The target was a DUF1659 domain-containing protein from Lysinibacillus, with the sequence: MYDVMVHLKCGYIYTENGEEKSATYISPKSSRNLNYVNPDVIASRLANEILIETGREVKSFLYVGKEPVKSKS

The starting binder was a nanobody, numbered sequentially rather than by an antibody scheme: EVQLVESGGRLVRTGGSLRLSCAASGFTFSDATMGWFRQAPGKEREVVAAIWAGSGKAWHADFVKGRFTISRDNAKNTVYLQMNSLKPEDTAVYYCAASLSSSKYIFVDQFGYWGQGTQVTVSS

Backbone model:
Amino acid sequence: MYDVMVHLKCGYIYTENGEEKSATYISPKSSRNLNYVNPDVIASRLANEILIETGREVKSFLYVGKEPVKSKS
Amino acid sequence: EVQLVESGGRLVRTGGSLRLSCAASGFTFSDATMGWFRQAPGKEREVVAAIWAGSGKAWHADFVKGRFTISRDNAKNTVYLQMNSLKPEDTAVYYCAASLSSSKYIFVDQFGYWGQGTQVTVSS
Repeated sequence: MYDVMVHLKCGYIYTENGEEKSATYISPKSSRNLNYVNPDVIASRLANEILIETGREVKSFLYVGKEPVKSKS
Repeated sequence: EVQLVESGGRLVRTGGSLRLSCAASGFTFSDATMGWFRQAPGKEREVVAAIWAGSGKAWHADFVKGRFTISRDNAKNTVYLQMNSLKPEDTAVYYCAASLSSSKYIFVDQFGYWGQGTQVTVSS
């Protein structure tokens, strides 16, 4: 059972006032650390989160990886 | 046969600068999204910067933002990494990599072509 939780991380390109810009996004939501995840699902989720959180529309996207959620015990 | 050949890695002092080059052959360079990755001893390989096919737009990881700049010259089939304000923690083997995916959504594990790497060492 994969119980380790992670934050998903990507780099992306967006347009602001006619100019293309880049940024990094780390999802604040934790996710299960699965061995396989459908790329289209991850891309859609992160692009939607970025739109909601920042108002930016993702033009291009690089999934960078996962960061472990820090465990407090 | 696809080939990516990095060059330019050497020993430099903290605060110094280097420019890495990656010469590409065996594929349509302008269709490729290019990336620079690095791997320090005992660490996992990590993406440093990427530059998309088509738009030519660049992304840089936060730990190098403002210090490193990826660029490409499609006429010369070459991608570059300009590295300024180097720190000892930048010491690593730097790899050039290519993805021929046509998707605007690219995953680092989908970079399918890799160079041999070039060593960058930053002394204190």

All structures and effects on binding described here were computed, and none has been checked by experiment.

The first design carried F107L in the binder's CDR3, where Phe107 lay against the target's Pro39, Ile42, Phe61 and Tyr63. Predicted affinity was greatly diminished relative to the starting sequence. The variant could not be placed reliably on the target, but leucine's branched side chain may have fitted poorly where the flat ring had been.

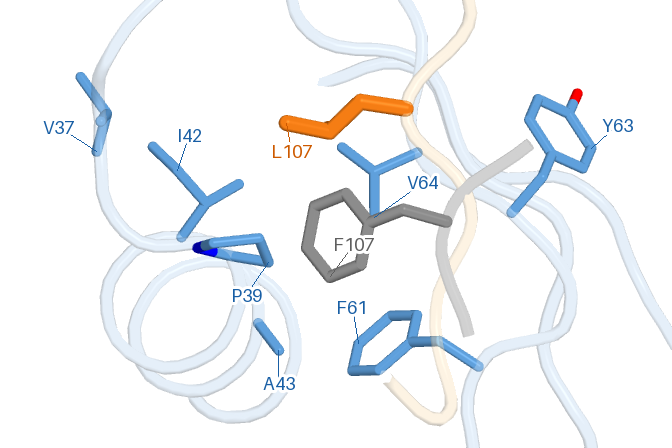
F107L is shown with the old side chain in gray, the new one in orange, and target residues including Pro39, Ile42, Phe61 and Tyr63 in blue. In every panel, a dashed line is a polar contact in that particular model; the description keeps to bonds found in a majority of the models.

In CDR2, W52I replaced a tryptophan that spanned the target's strand residues Ile13, Ser60, Phe61 and Leu62. The change seemed to hurt predicted binding. No dependable model of the complex emerged, though isoleucine was probably too small to cover the same surface.

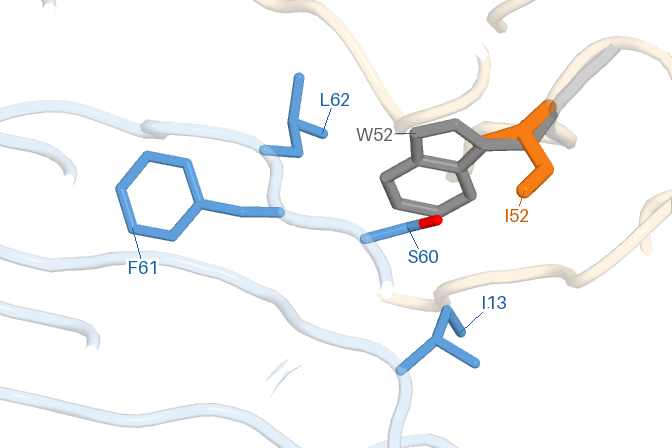
The W52I variant is laid onto the earlier design's pose, beside target Ile13, Ser60, Phe61 and Leu62.

F107W enlarged the ring that met the target's Pro39, Ile42, Phe61 and Tyr63. When it was applied, computed binding went down sharply. The new contacts were uncertain, but the indole may have been too bulky for this junction of helix and strand.

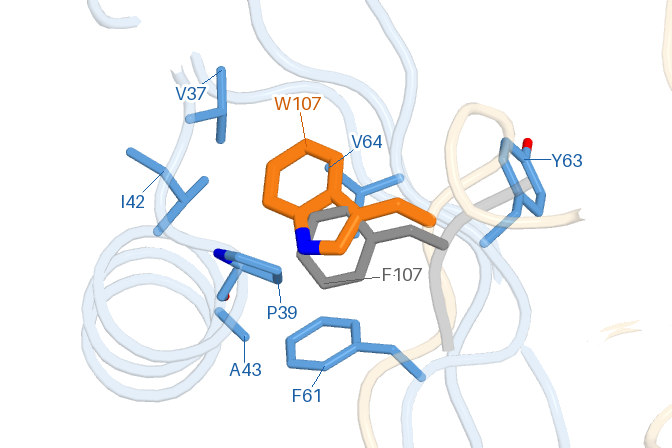
F107W appears among target Pro39, Ile42, Phe61 and Tyr63.

V108Y altered a CDR3 valine that touched the target's Leu62 and Val64 and shared a backbone hydrogen bond with its Tyr63. With this substitution, the binder was predicted to hold the target less firmly. Its position was unresolved, and one plausible cause was that a large ring disturbed the close pairing of the backbones.

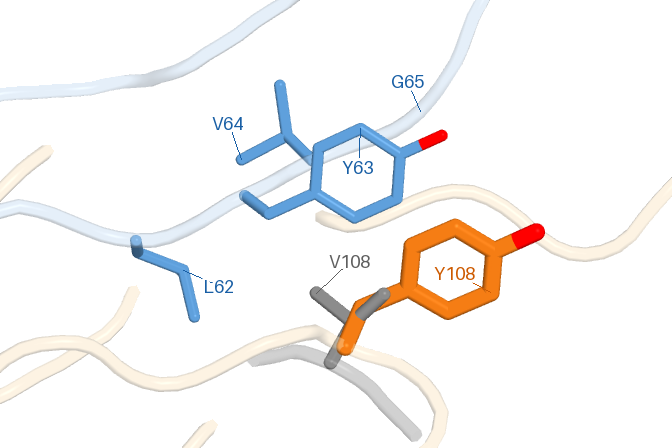
V108Y is drawn beside target Leu62, Tyr63 and Val64.

T33S removed a methyl group from CDR1 Thr33, which had no consistent contact with the target. Introducing it gave an improvement in predicted binding. Ser33 made no lasting contact either, so the contacts did not explain the gain. This design replaced the start as the parent sequence, the best so far and the basis for further substitutions.

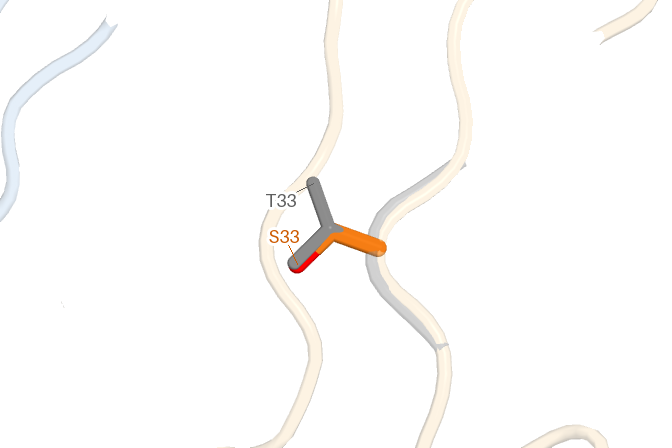
T33S is shown with no target residue near enough to draw.

F107I put a β-branched residue in place of Phe107, which in this parent touched the target's Ala43 as well as Pro39, Ile42, Phe61 and Tyr63. The modelled affinity fell steeply. No reliable binding arrangement was found, and as with leucine, hydrophobicity alone appeared insufficient for a good fit.

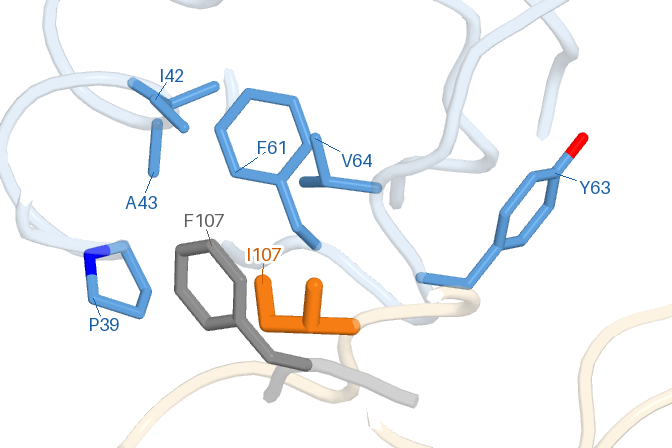
F107I is seen with target Pro39, Ile42, Ala43, Phe61 and Tyr63.

V108G removed the side chain that rested on the target's Leu62 and Val64. Predicted affinity was far below that of the parent sequence. The complex could not be modelled with confidence, but glycine presumably gave up nonpolar packing and loosened the backbone that bonded to the target's Tyr63.

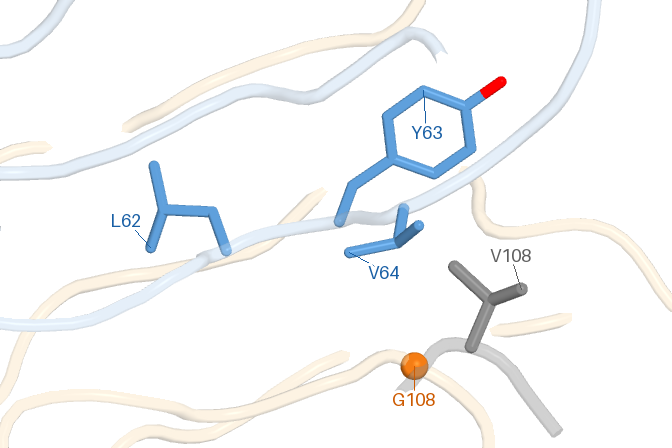
V108G is shown next to target Leu62, Tyr63 and Val64.

F107S exchanged the ring contacting the target's Pro39, Ile42, Ala43, Phe61 and Tyr63 for a small polar side chain. The change appeared to help predicted binding, and it joined T33S in the parent sequence. Ser107 touched only Pro39 and Tyr63, so a broader contact was not the explanation. Perhaps the site accommodated larger residues only with strain, phenylalanine less awkwardly than the other hydrophobic ones, while serine let the loop settle.

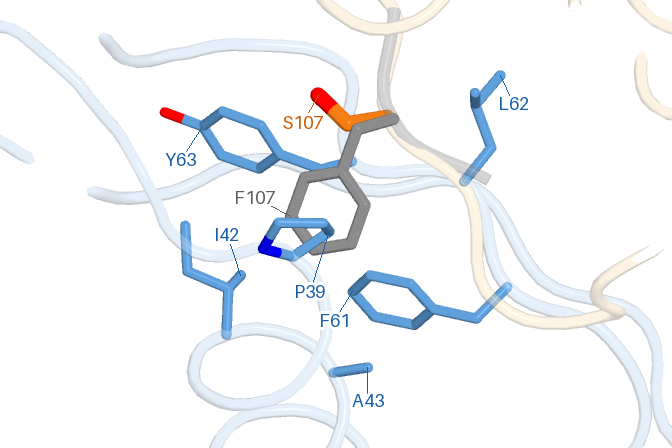
F107S appears with target Pro39, Ile42, Phe61 and Tyr63.

I106M changed a CDR3 residue that lay on the target's Leu62 and formed backbone hydrogen bonds with its Phe61 and Tyr63. When it was applied, computed binding stayed flat, and the parent sequence was kept. Met106 preserved all these interactions, suggesting that backbone pairing mattered more here than the exact shape of the nonpolar side chain.

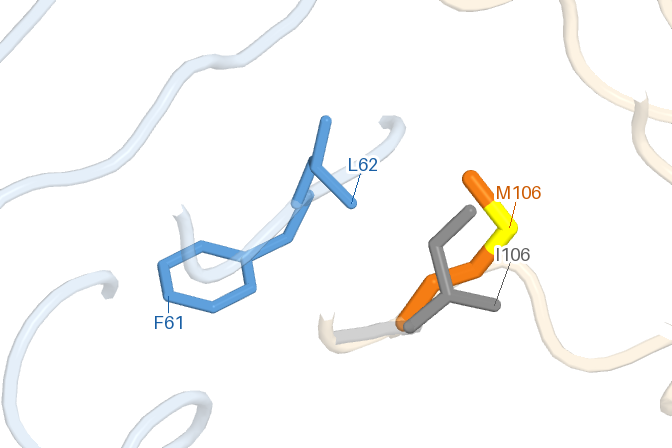
I106M is drawn against target Phe61 and Leu62.

W52T placed a short polar residue where tryptophan covered the target's Ile13, Ser60, Phe61 and Leu62. The resulting binder was expected to hold the target much less firmly. Although its contacts could not be established, this result and W52I together implied that the largely nonpolar patch favored a broad hydrophobic face.

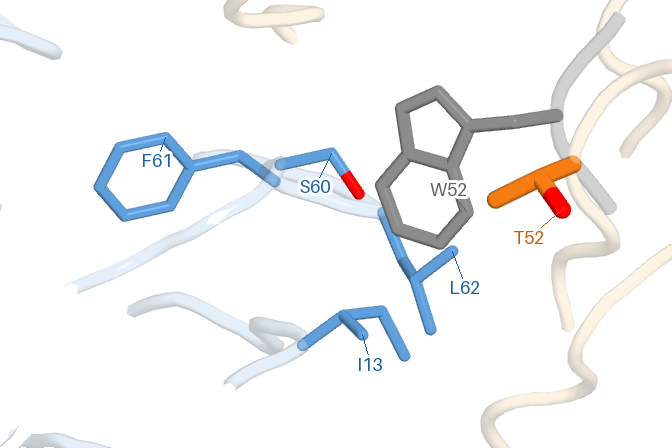
W52T is shown facing target Ile13, Ser60, Phe61 and Leu62.

Q110E added a negative charge at a CDR3 glutamine that only grazed the target's Pro39. Introducing it produced no appreciable shift in predicted binding, and it was not retained. Glu110 rested against Pro39, which offered no complementary charge, probably leaving little to gain.

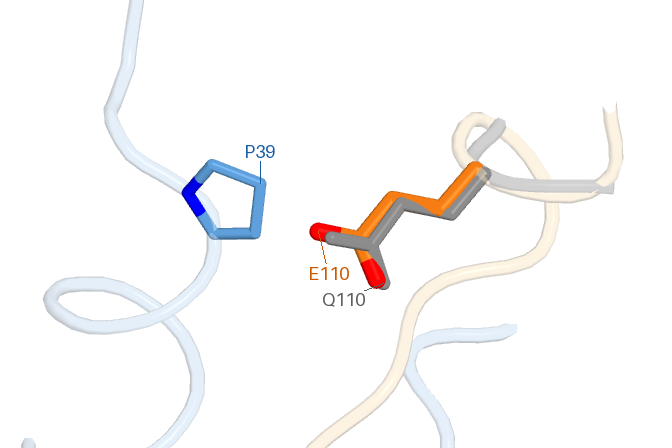
Q110E is seen beside target Pro39.

K104Y replaced a CDR3 lysine whose backbone was hydrogen-bonded to that of the target's Phe61. The modelled affinity stayed about where it was, so the parent sequence kept lysine. Tyr104 maintained the bond and also touched the target's Ser60, consistent with a position that worked mainly through its backbone.

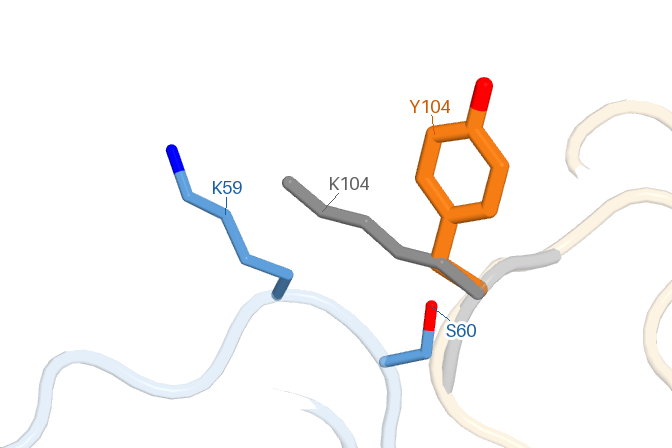
K104Y appears near target Lys59 and Ser60.

V108M lengthened the side chain that met the target's Leu62 and Val64. Predicted affinity was diminished against the parent sequence. Met108 kept the backbone bond to Tyr63 and the contact with Val64 but lost Leu62. Compact, branched valine seemed to fit this surface better than either larger residues or glycine.

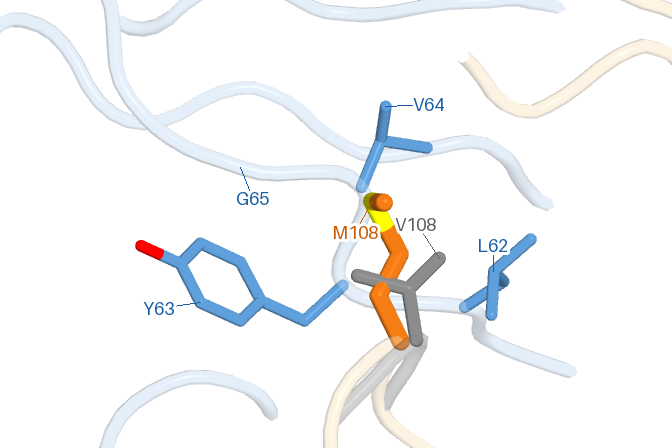
V108M is drawn with target Leu62, Tyr63 and Val64.

Q110Y introduced an aromatic ring where glutamine lightly brushed the target's Pro39. The change seemed to do almost nothing to predicted binding and was set aside. Tyr110 lay against Pro39 and hydrogen-bonded to the target's Asp40, but the binder's Val108 lost contact with target Leu62, which may have offset those additions.

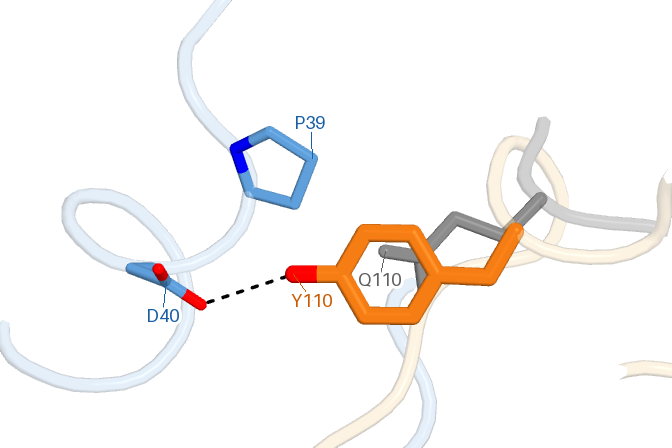
Q110Y is shown alongside target Pro39 and Asp40.

A58S added a hydroxyl to a CDR2 alanine at the fringe of the target's Ile13 and Ser22. When it was applied, computed binding remained level, and alanine was kept. Ser58 had the same marginal contacts, so the hydroxyl apparently found no useful partner.

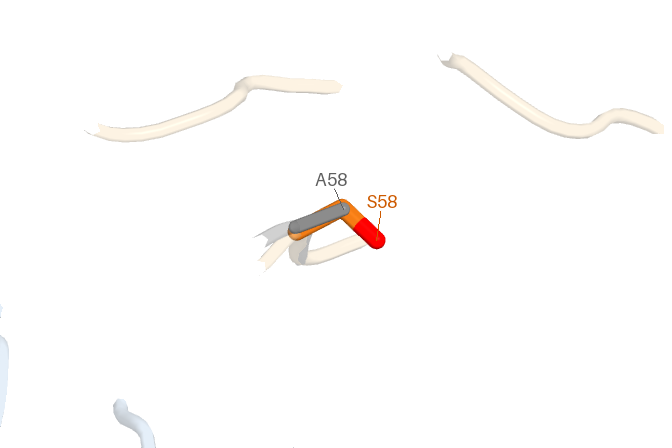
A58S appears without target residues, none being close enough to draw.

K57S shortened the neighboring CDR2 lysine, which touched the target's Ile13 and Glu20 and formed a salt bridge with the latter. With this substitution, the binder was predicted to hold the target more firmly, and the design became the parent sequence. Ser57 still met Ile13 and now hydrogen-bonded to Glu20. A short hydroxyl side chain may have engaged the carboxylate at a lower cost in lost mobility and hydration than a long, charged one.

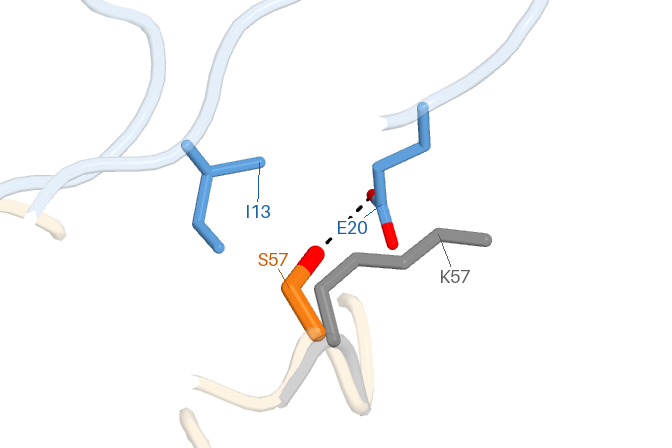
K57S is seen with target Ile13 and Glu20.

F111T removed a CDR3 ring that made only glancing contact with the target's Leu62. Introducing it brought a large decline in predicted binding. Thr111 had no persistent target contact, although the binder's Gln110 gained a hydrogen bond to the backbone of target Val37. These changes hardly explained the loss, and Phe111 may instead have supported the loop's conformation.

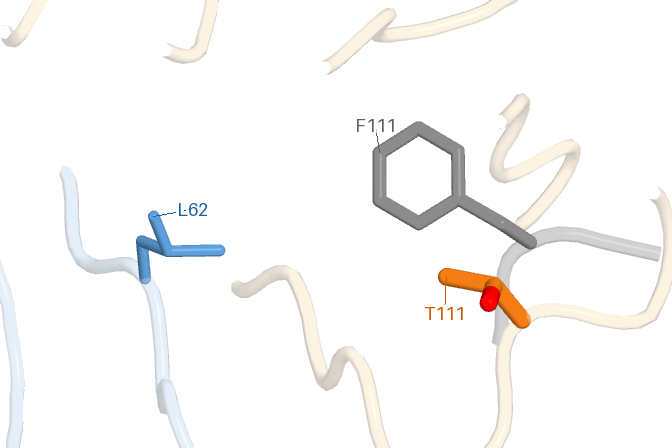
F111T is drawn near target Leu62.

S107K put a long, charged residue in place of the serine touching the target's Pro39 and Tyr63. The modelled affinity fell. Lys107 kept both contacts and added a hydrogen bond to the backbone of target Val37, which probably did not repay the cost of fitting its length and charge into nonpolar surroundings.

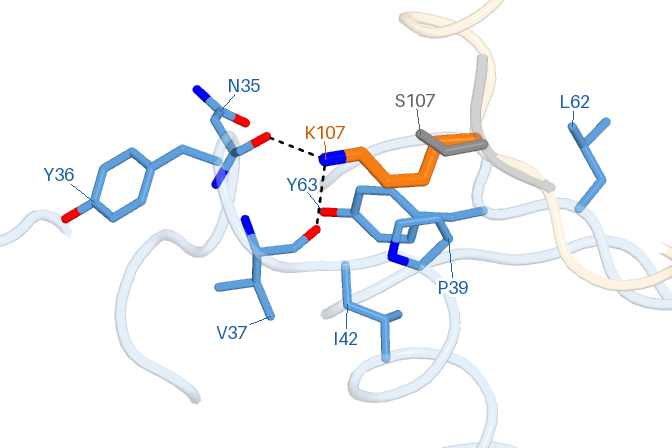
S107K appears among target Val37, Pro39, Ile42 and Tyr63.

K104W replaced the lysine that, in this parent, touched the target's Ser60 and paired with the backbone of its Phe61. Predicted affinity was essentially retained, and the parent sequence stood. Trp104 kept the backbone bond and reached the target's Ala43, Ala47, Val58 and Phe61, while the binder's Tyr105 gained contacts with target Pro39 and Asp40. The binder's Val108, however, parted from target Leu62, so gains in one place may have been cancelled in another.

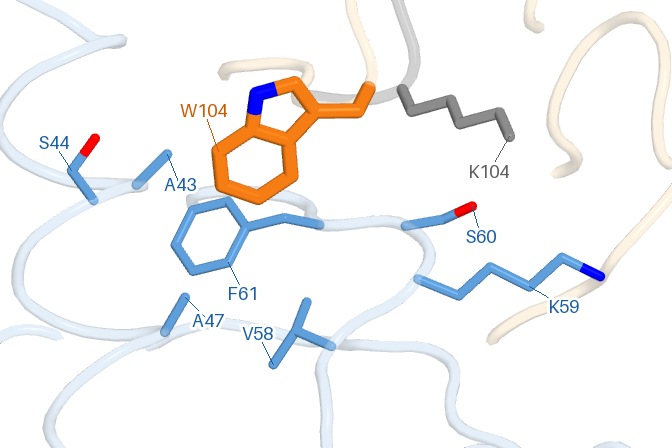
K104W is shown with target Ala43, Ala47, Val58, Ser60 and Phe61.

The best design combined T33S, F107S and K57S, had a confidently modelled interface, and was predicted to bind far better than the start: EVQLVESGGRLVRTGGSLRLSCAASGFTFSDASMGWFRQAPGKEREVVAAIWAGSGSAWHADFVKGRFTISRDNAKNTVYLQMNSLKPEDTAVYYCAASLSSSKYISVDQFGYWGQGTQVTVSS

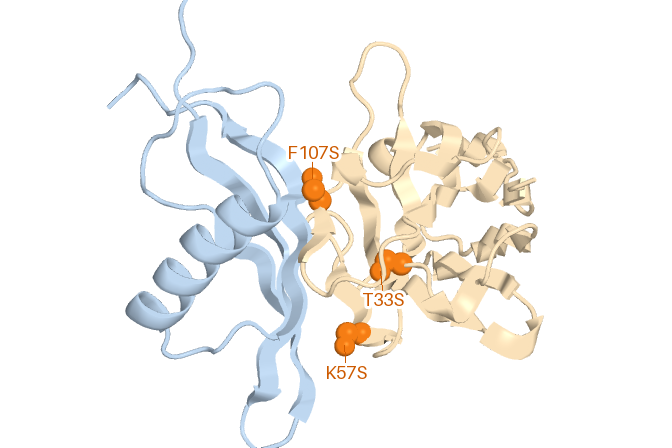
The final complex is shown with the target in pale blue, the binder in pale orange, and the side chains changed by T33S, K57S and F107S as orange spheres.

Overall, the predictions favored a binder whose CDR3 backbone, at positions 104, 106 and 108, paired with the target strand bearing Phe61 and Tyr63. Around this pairing they favored a compact valine at 108 against target Leu62 and Val64, and a broad tryptophan at 52 across target Ile13 and Ser60 to Leu62. The binder's Phe111 appeared worth preserving despite its scant contact. Its Val47, Trp59 and Tyr105 supplied further packing, and Trp59, Asp62 and Lys65 supplied hydrogen bonds, although none of these positions was varied.

Serine was the preferred residue among those tried at binder positions 57 and 107, and also at 33, away from direct contact. Positions 58, 104, 106 and 110 tolerated the tested substitutions without benefit, even when new contacts formed. The predictions argued against shrinking the aromatic residues at 52 and 111, enlarging or removing the side chain at 108, and placing leucine, isoleucine, tryptophan or lysine at 107.